The starting design is a 65-residue helical minibinder, and the modelling finds no dependable way to seat it on its target, the Flp pilus assembly protein RcpC/CpaB domain-containing protein from Vibrio. The target sequence may represent just one domain of that protein. All structures and binding outcomes here are computational estimates, and none has been measured.

Target sequence: MKLNLKWLAVASLLAGPAHAAYEIQTTKGFEQTSHIYTGDTIREVGSINSFQTSGEIIVSVESAHASEVFDTVKQLDVQLVLSIDRSSDTKMVVINAGDKDLLDVQQTLQSLPGVTQVSLSAKQQDRAQ

Starting binder: SIRDLIRQLVRHMPPDNEDSIKKLAKFLKARGVSADEIARIKRELGEDGEEVVALLIQFLEEQDQ

Computed backbone of the complex, before any changes:
Amino acid sequence: MKLNLKWLAVASLLAGPAHAAYEIQTTKGFEQTSHIYTGDTIREVGSINSFQTSGEIIVSVESAHASEVFDTVKQLDVQLVLSIDRSSDTKMVVINAGDKDLLDVQQTLQSLPGVTQVSLSAKQQDRAQ
Amino acid sequence: SIRDLIRQLVRHMPPDNEDSIKKLAKFLKARGVSADEIARIKRELGEDGEEVVALLIQFLEEQDQ
């Protein structure tokens, strides 16, 4: 059995560089970060739009693989907030990461089979800020 | 955004799965989304997701009681 060169290229892409997808707001402006916590103000690299993280993470997953998401949520000791059917074959799962690193939780959930999207949720703007 | 999420969900959610729609209503209520905001989204959707949106509005209004 020979390794398919296509599969080697795919594995290389999946193991590609772990670039910071976000910048965090500091007193000096936006800087690269490898850690994000609830309440941080962040923006995606290359974006001018920023938001404050709520600590909630929204997962889109194929229904056939939802149990793996639920098991991982328990293993990470994060709170399951909501699970609903988004379509006949897809679930939306919302978790609260609490005091955990949102990037670590995001990356772990995104690595699971059948997970199509893992988004950090924005805190709703509050006039009383 | 919450608005984009609602648009995507209501087009594809099965209208006979009232438990999921009720859970979504509770989720949106906790975030301050009103039935009026959903009604505005409904006007943009046209016919798509009409049954789901009607149930969502109904369940949001029931939680005000």

Each trial makes a swap in the reference, the best design so far, and is compared with it. Swapped positions always belong to the binder, and target residues are identified as such.

Trial 1 is K23Q, which replaces a lysine in helix 2 with a neutral amide. With the starting design unplaced, K23 has no known partner. The swap renders the binder less potent in the prediction, and it is dropped. The variant has no reliable pose either, so the loss cannot be tied to any contact.

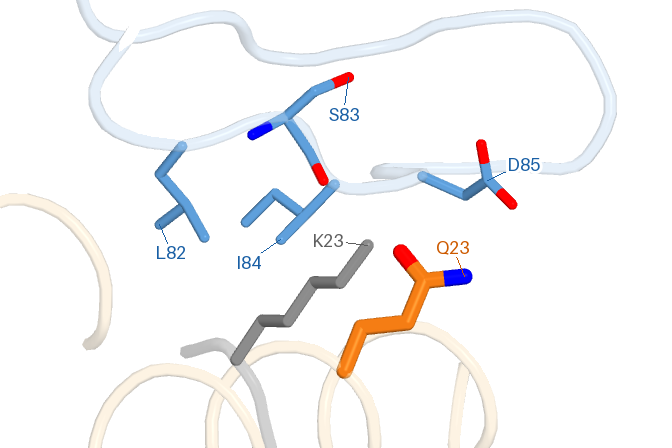
K23Q near target residues L82, S83, I84 and D85, with the old side chain in gray, the new one in orange and the target's residues in blue. Throughout, dashed lines are the polar contacts of just the one model drawn; only those that persist from model to model count as bonds in the text.

Trial 2, F27L, trades an aromatic ring in helix 2, also without assigned contacts, for a smaller branched side chain. Predicted affinity declines from the reference. The placement stays uncertain, though the result suggests that hydrophobic character alone is not enough at this position.

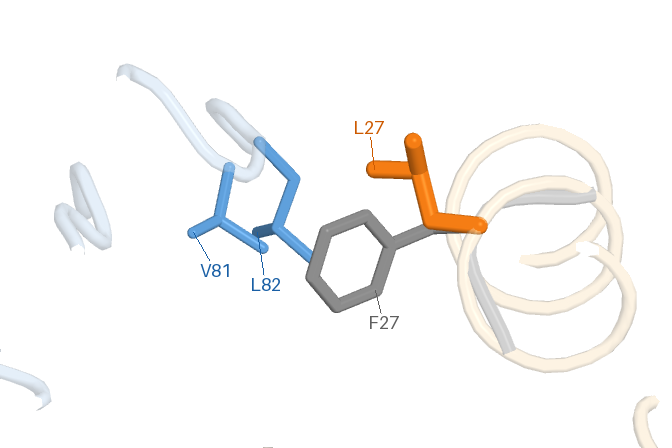
F27L beside target residues V81 and L82, with the old binder laid onto the new pose.

Trial 3, R31K, keeps a positive charge in helix 2 but gives up the guanidinium group of an arginine whose partners are undefined. Judged against the reference, it confers diminished binding in the model. Lysine is shorter and offers fewer ways to hydrogen bond, but without a trustworthy pose there is no telling whether that is the cause.

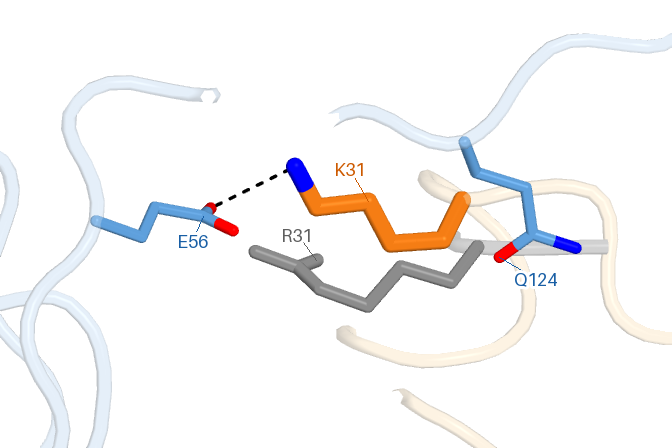
R31K with target residues E56 and Q124.

Trial 4 moves to helix 3 with I41V, trimming a methyl group from an isoleucine that has no established contact with the target. The swap is predicted to make the binder less potent. No settled interface appears, and nothing in the contacts accounts for the drop.

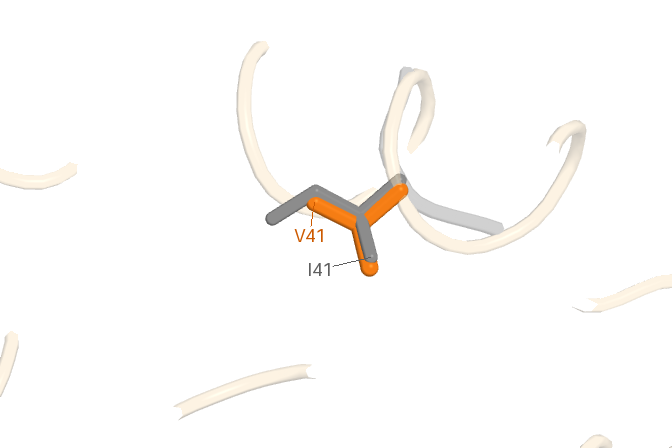
I41V, with the old binder laid onto the new pose and no target residue close enough to draw.

Trial 5, R31V, puts a short hydrophobic side chain in place of the helix 2 arginine. Computed affinity falls below that of the reference, and the binder remains unplaced. Valine removes the charge and is also a poorer helix former, and this trial cannot separate the two effects.

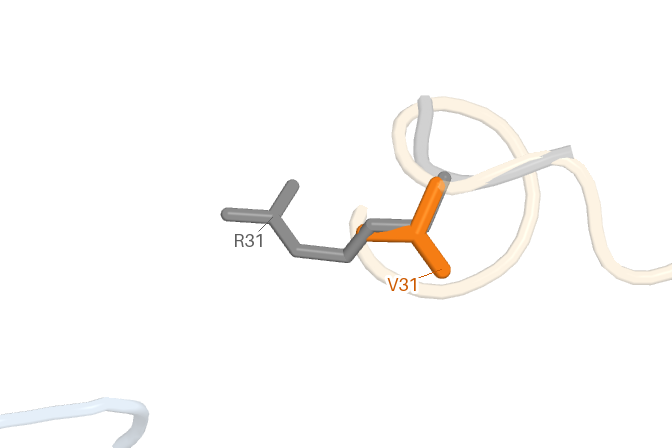
R31V, overlaying the old binder on the new pose, with no target residue near enough to show.

Trial 6, R31E, reverses the charge at the same position. Against the reference, modelled binding is diminished, again with no dependable pose. Lysine, valine and glutamate have each fallen short, which suggests a preference for arginine itself, beyond its charge.

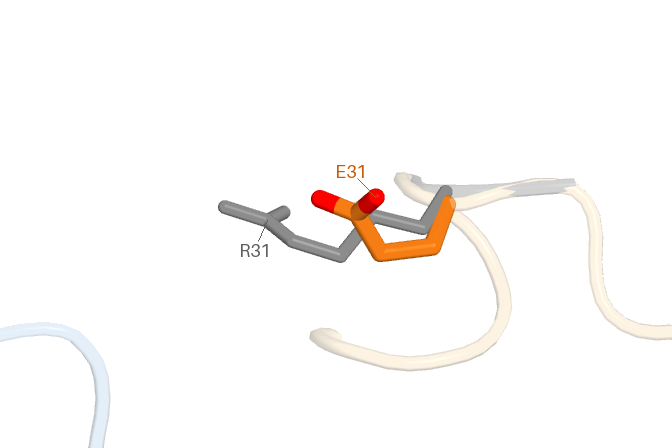
R31E, with the old binder superposed on the new pose and no target residue within drawing range.

Trial 7, K23G, removes the side chain of the helix 2 lysine, whose contacts are still unknown. It leaves the binder less potent by prediction. No reliable pose emerges to explain this. Glycine tends to loosen a helix, but glutamine also lost here, so the lysine side chain may contribute something of its own.

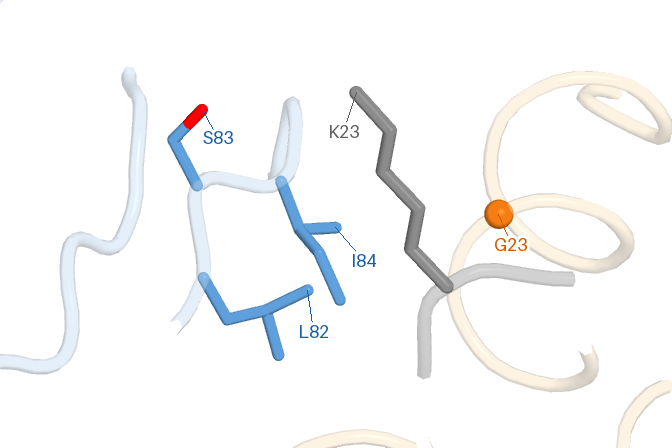
K23G alongside target residues L82, S83 and I84.

Trial 8, L9F, enlarges a helix 1 leucine, so far without defined partners, into an aromatic residue. Predicted affinity shows little departure from the reference, which stays as it is. The extra bulk seems to be tolerated, but it does not settle the binder on the target.

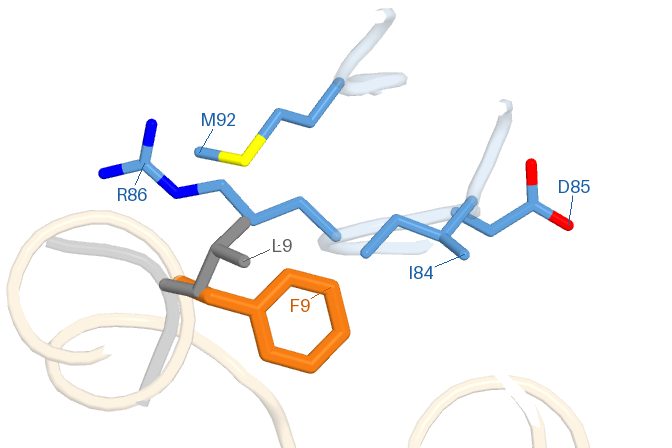
L9F with target residues I84, D85, R86 and M92, the old binder laid onto the new pose.

Trial 9, S20A, takes the hydroxyl off a helix 2 serine that has no assigned partner. Judged against the reference, it weakens computed binding. Alanine normally suits a helix well, so the hydroxyl may be useful, although the pose is too uncertain to show how.

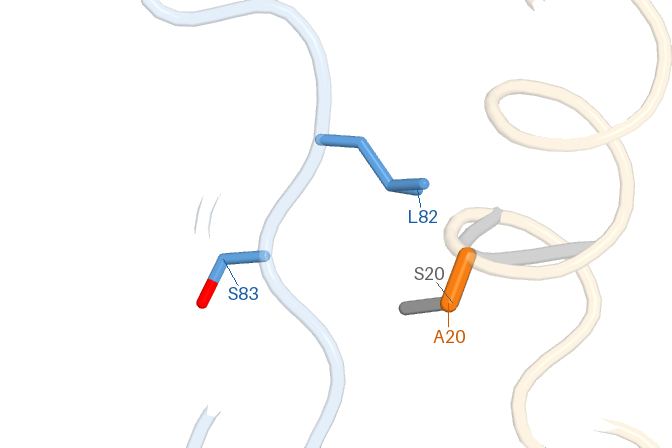
S20A near target residues L82 and S83, with the old binder overlaid on the new pose.

Trial 10, Q8L, turns a polar helix 1 residue of unknown contacts into a hydrophobic one. The binder is expected to be less potent as a result. Its placement remains unresolved, and the most that can be inferred is that position 8 may prefer a polar group.

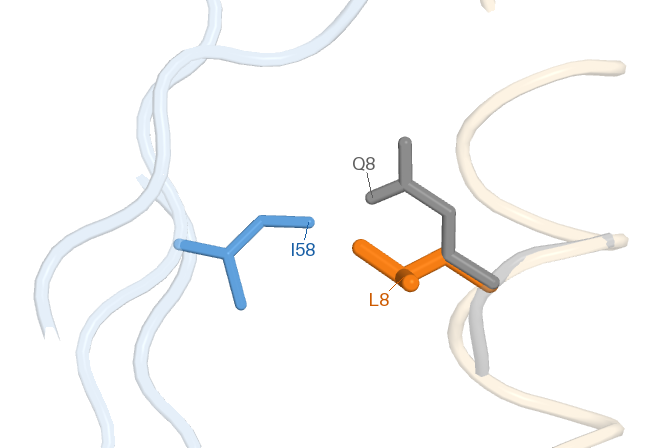
Q8L and target residue I58, with the old binder superposed on the new pose.

Trial 11, H12G, removes an imidazole ring from helix 1, where the histidine has no established partner. Modelled affinity is about level with the reference, and the swap is not carried forward. Neither design docks convincingly, so the result says little about what H12 could do in a defined interface.

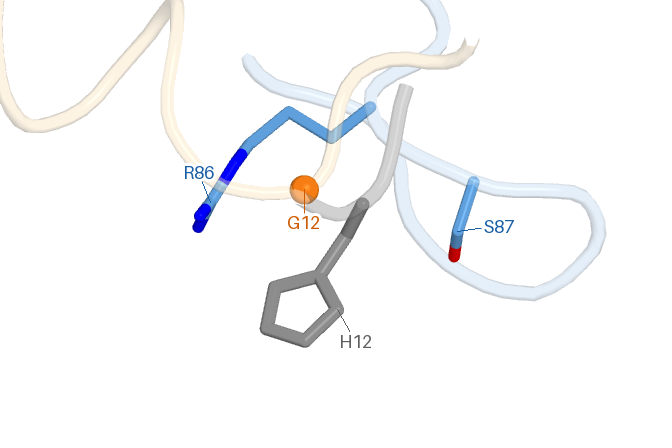
H12G next to target residues R86 and S87.

Trial 12, S20P, replaces the helix 2 serine with proline, still with no known contacts to go on. Compared with the reference, it confers weaker predicted binding, and the pose stays in doubt. Proline constrains the backbone, but like alanine it also lacks the hydroxyl, which is a possible common cause of the losses.

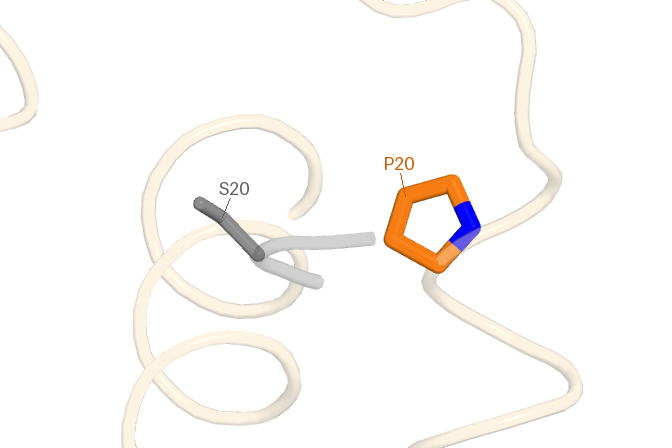
S20P, with the old binder laid onto the new pose and no target residue close enough to appear.

Trial 13, F27Y, adds a hydroxyl to the helix 2 phenylalanine, which has no assigned contacts. The swap renders the binder far more potent in the prediction, and this design becomes the reference. The binder now has a defined pose. Y27 lies against the target's V81, L82 and V94 and hydrogen bonds to its E56, all of them strand residues.

Tyrosine suits a site where a hydrophobic patch borders a carboxylate, because the ring can cover the patch while the hydroxyl reaches the acid. Phenylalanine offers only the ring and leucine offers neither, so the combination is probably what fixes the binder in place.

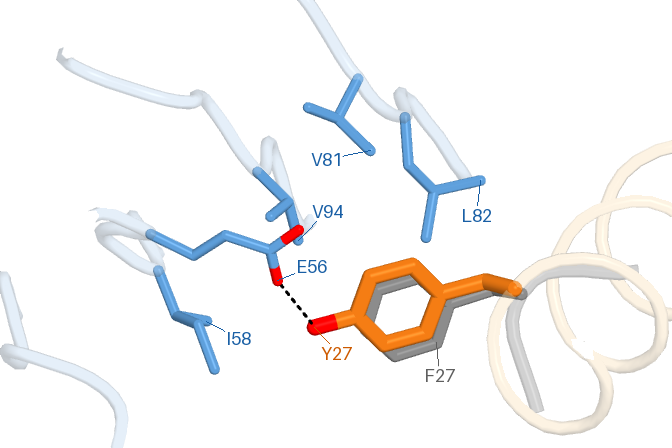
F27Y among target residues E56, I58, V81, L82 and V94.

Trial 14, made on the design carrying Y27, is Q8D. In this pose, Q8 in helix 1 hydrogen bonds to R86 in a target loop. Predicted affinity improves over the reference, and D8 is carried forward alongside Y27.

The aspartate forms a salt bridge with R86, and its neighbours shift too. The binder's L9 gains packing against target I84, and H12 now both rests against R86 and hydrogen bonds to it, while P14 loses its contact with target S87. A likely reading is that the short, charged side chain holds the arginine where more of helix 1 can engage it. Leucine, tried here on the starting design, could supply neither the hydrogen bond nor the charge.

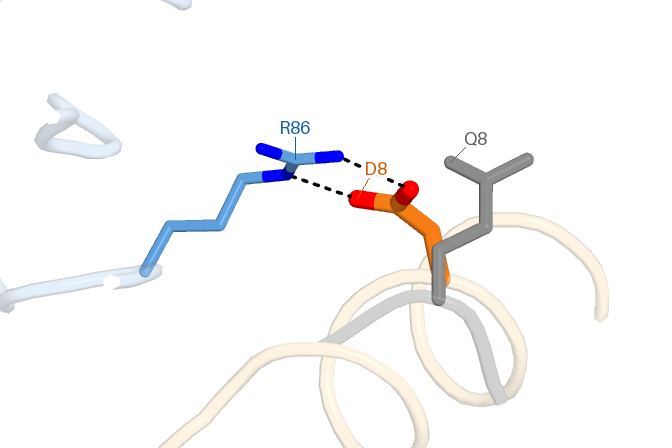
Q8D with target residue R86.

Trial 15 is L5F, at a helix 1 leucine that sits against the target's strand residues I58 and M92. Judged against the reference, it confers diminished binding in the model, and leucine stays. F5 packs against the same residues, so the contacts alone do not explain the decline. The larger, flatter ring may simply fit this surface less well.

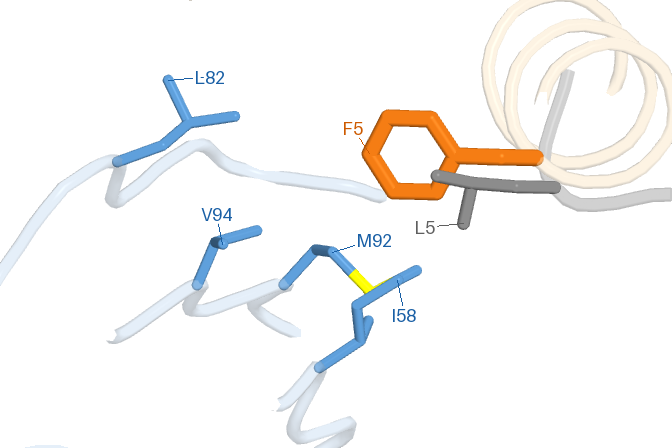
L5F with target residues I58, L82, M92 and V94.

Trial 16, D8E, lengthens by one methylene the aspartate that forms the salt bridge with target R86. It makes the binder less potent by computation, and aspartate is retained. E8 only grazes R86, and the packing of the binder's L9 on target I84 and of H12 on R86 is lost as well. The charge is unchanged, so reach appears to matter. Glutamate and glutamine are both longer than aspartate, and neither supports that neighbouring packing.

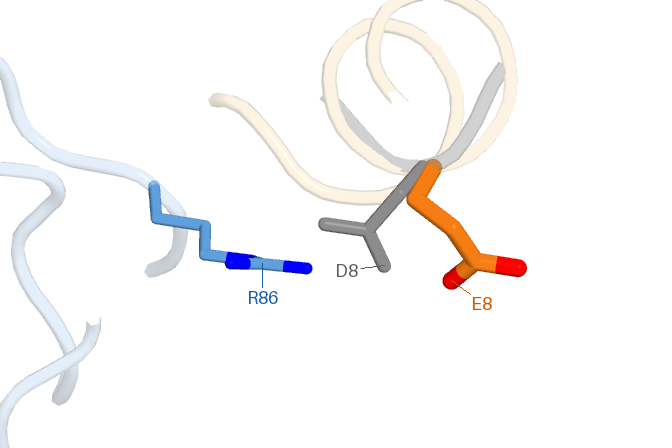
D8E and target residue R86, with the old binder laid onto the new pose.

Trial 17 is H12G, this time in the reference carrying D8 and Y27, where the histidine lies against target R86 and hydrogen bonds to it. Computed affinity declines from the reference, so H12 is kept. G12 makes only glancing contact with the target's R86 and S87. The binder's P14 regains its contact with S87, but the D8 salt bridge and the packing of L9 on target I84 both disappear.

D8 and H12, about a helical turn apart, seem to hold R86 together. The same swap made little difference in the starting design, presumably because there was no settled interface for it to disturb. A neutral result in an unplaced binder is weak evidence that a position is free to change.

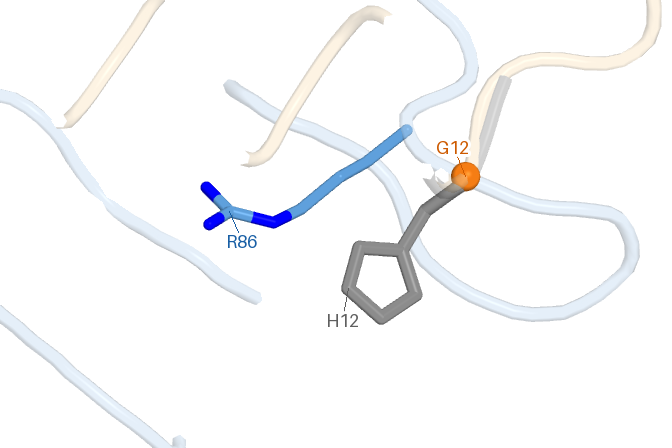
H12G beside target residue R86.

Trial 18, L5K, puts a long, charged side chain in place of the leucine that contacts target I58 and M92. Against the reference, predicted binding is greatly diminished, and the swap is dropped. K5 just brushes I58 and no longer packs on M92. A charged amine is costly to bury against nonpolar residues, which probably explains why lysine does so much more harm than phenylalanine, which at least keeps the hydrophobic contact.

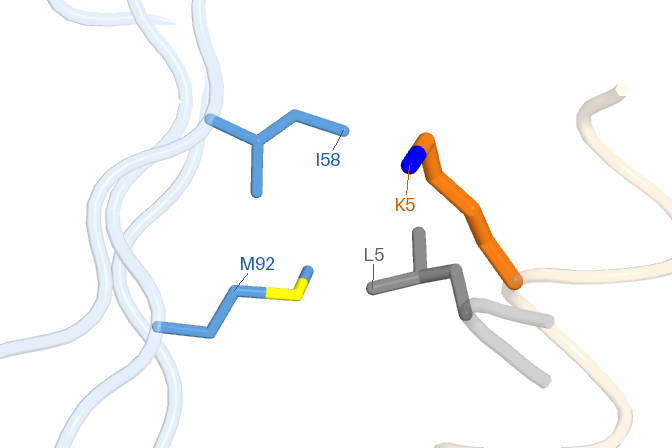
L5K with target residues I58 and M92.

The best design overall is Q8D+F27Y. It is predicted to bind far better than the starting design, and its interface is modelled with confidence.

Final binder: SIRDLIRDLVRHMPPDNEDSIKKLAKYLKARGVSADEIARIKRELGEDGEEVVALLIQFLEEQDQ

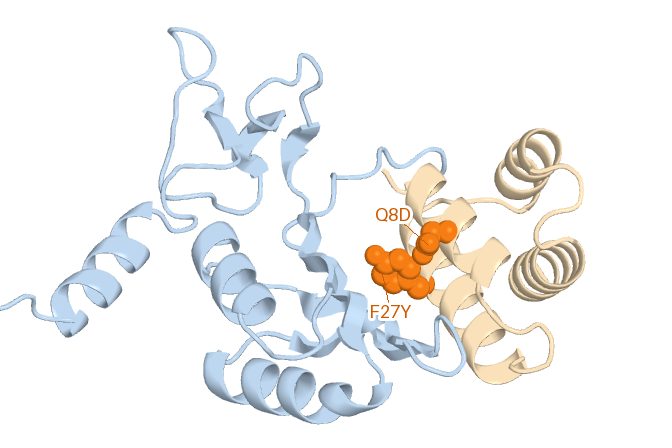
The whole final complex, with the target in pale blue, the binder in pale orange and the side chains changed by Q8D+F27Y as orange spheres.

The predictions favor a binder that covers the hydrophobic strand surface of this target and meets the charged residues around it with well-fitted polar groups. The clearest preference is for tyrosine at binder position 27, with its ring on target V81, L82 and V94 and its hydroxyl at E56. Position 5 is best served by leucine against target I58 and M92. At target R86, the favored arrangement is a short acid at position 8 together with histidine at 12, while L9 packs against the target's I84, R86 and M92.

The final model also suggests reasons for some early losses, though those swaps were tried only on the unplaced starting design. The binder's R31 forms a salt bridge with target E56, K23 lies against target I84, and S20 both packs on I84 and hydrogen bonds to the backbone of target D85. Arginine, lysine and serine remain the favored choices at those positions.

Other modelled contacts are untested. The binder's L24 and M13 also cover target I84, M13 packs on R86 and shares a backbone hydrogen bond with it, and N17 hydrogen bonds to D85. In helix 3, E37 forms a salt bridge with target R127, while the binder's R40 brings a like charge close to that same arginine, at an unknown cost.

The predictions argue most strongly against a lysine on the hydrophobic patch at position 5. They also disfavor an aromatic ring there, a longer or nonpolar side chain at 8, removing the histidine at 12 once R86 is engaged, and a purely hydrophobic residue at 27.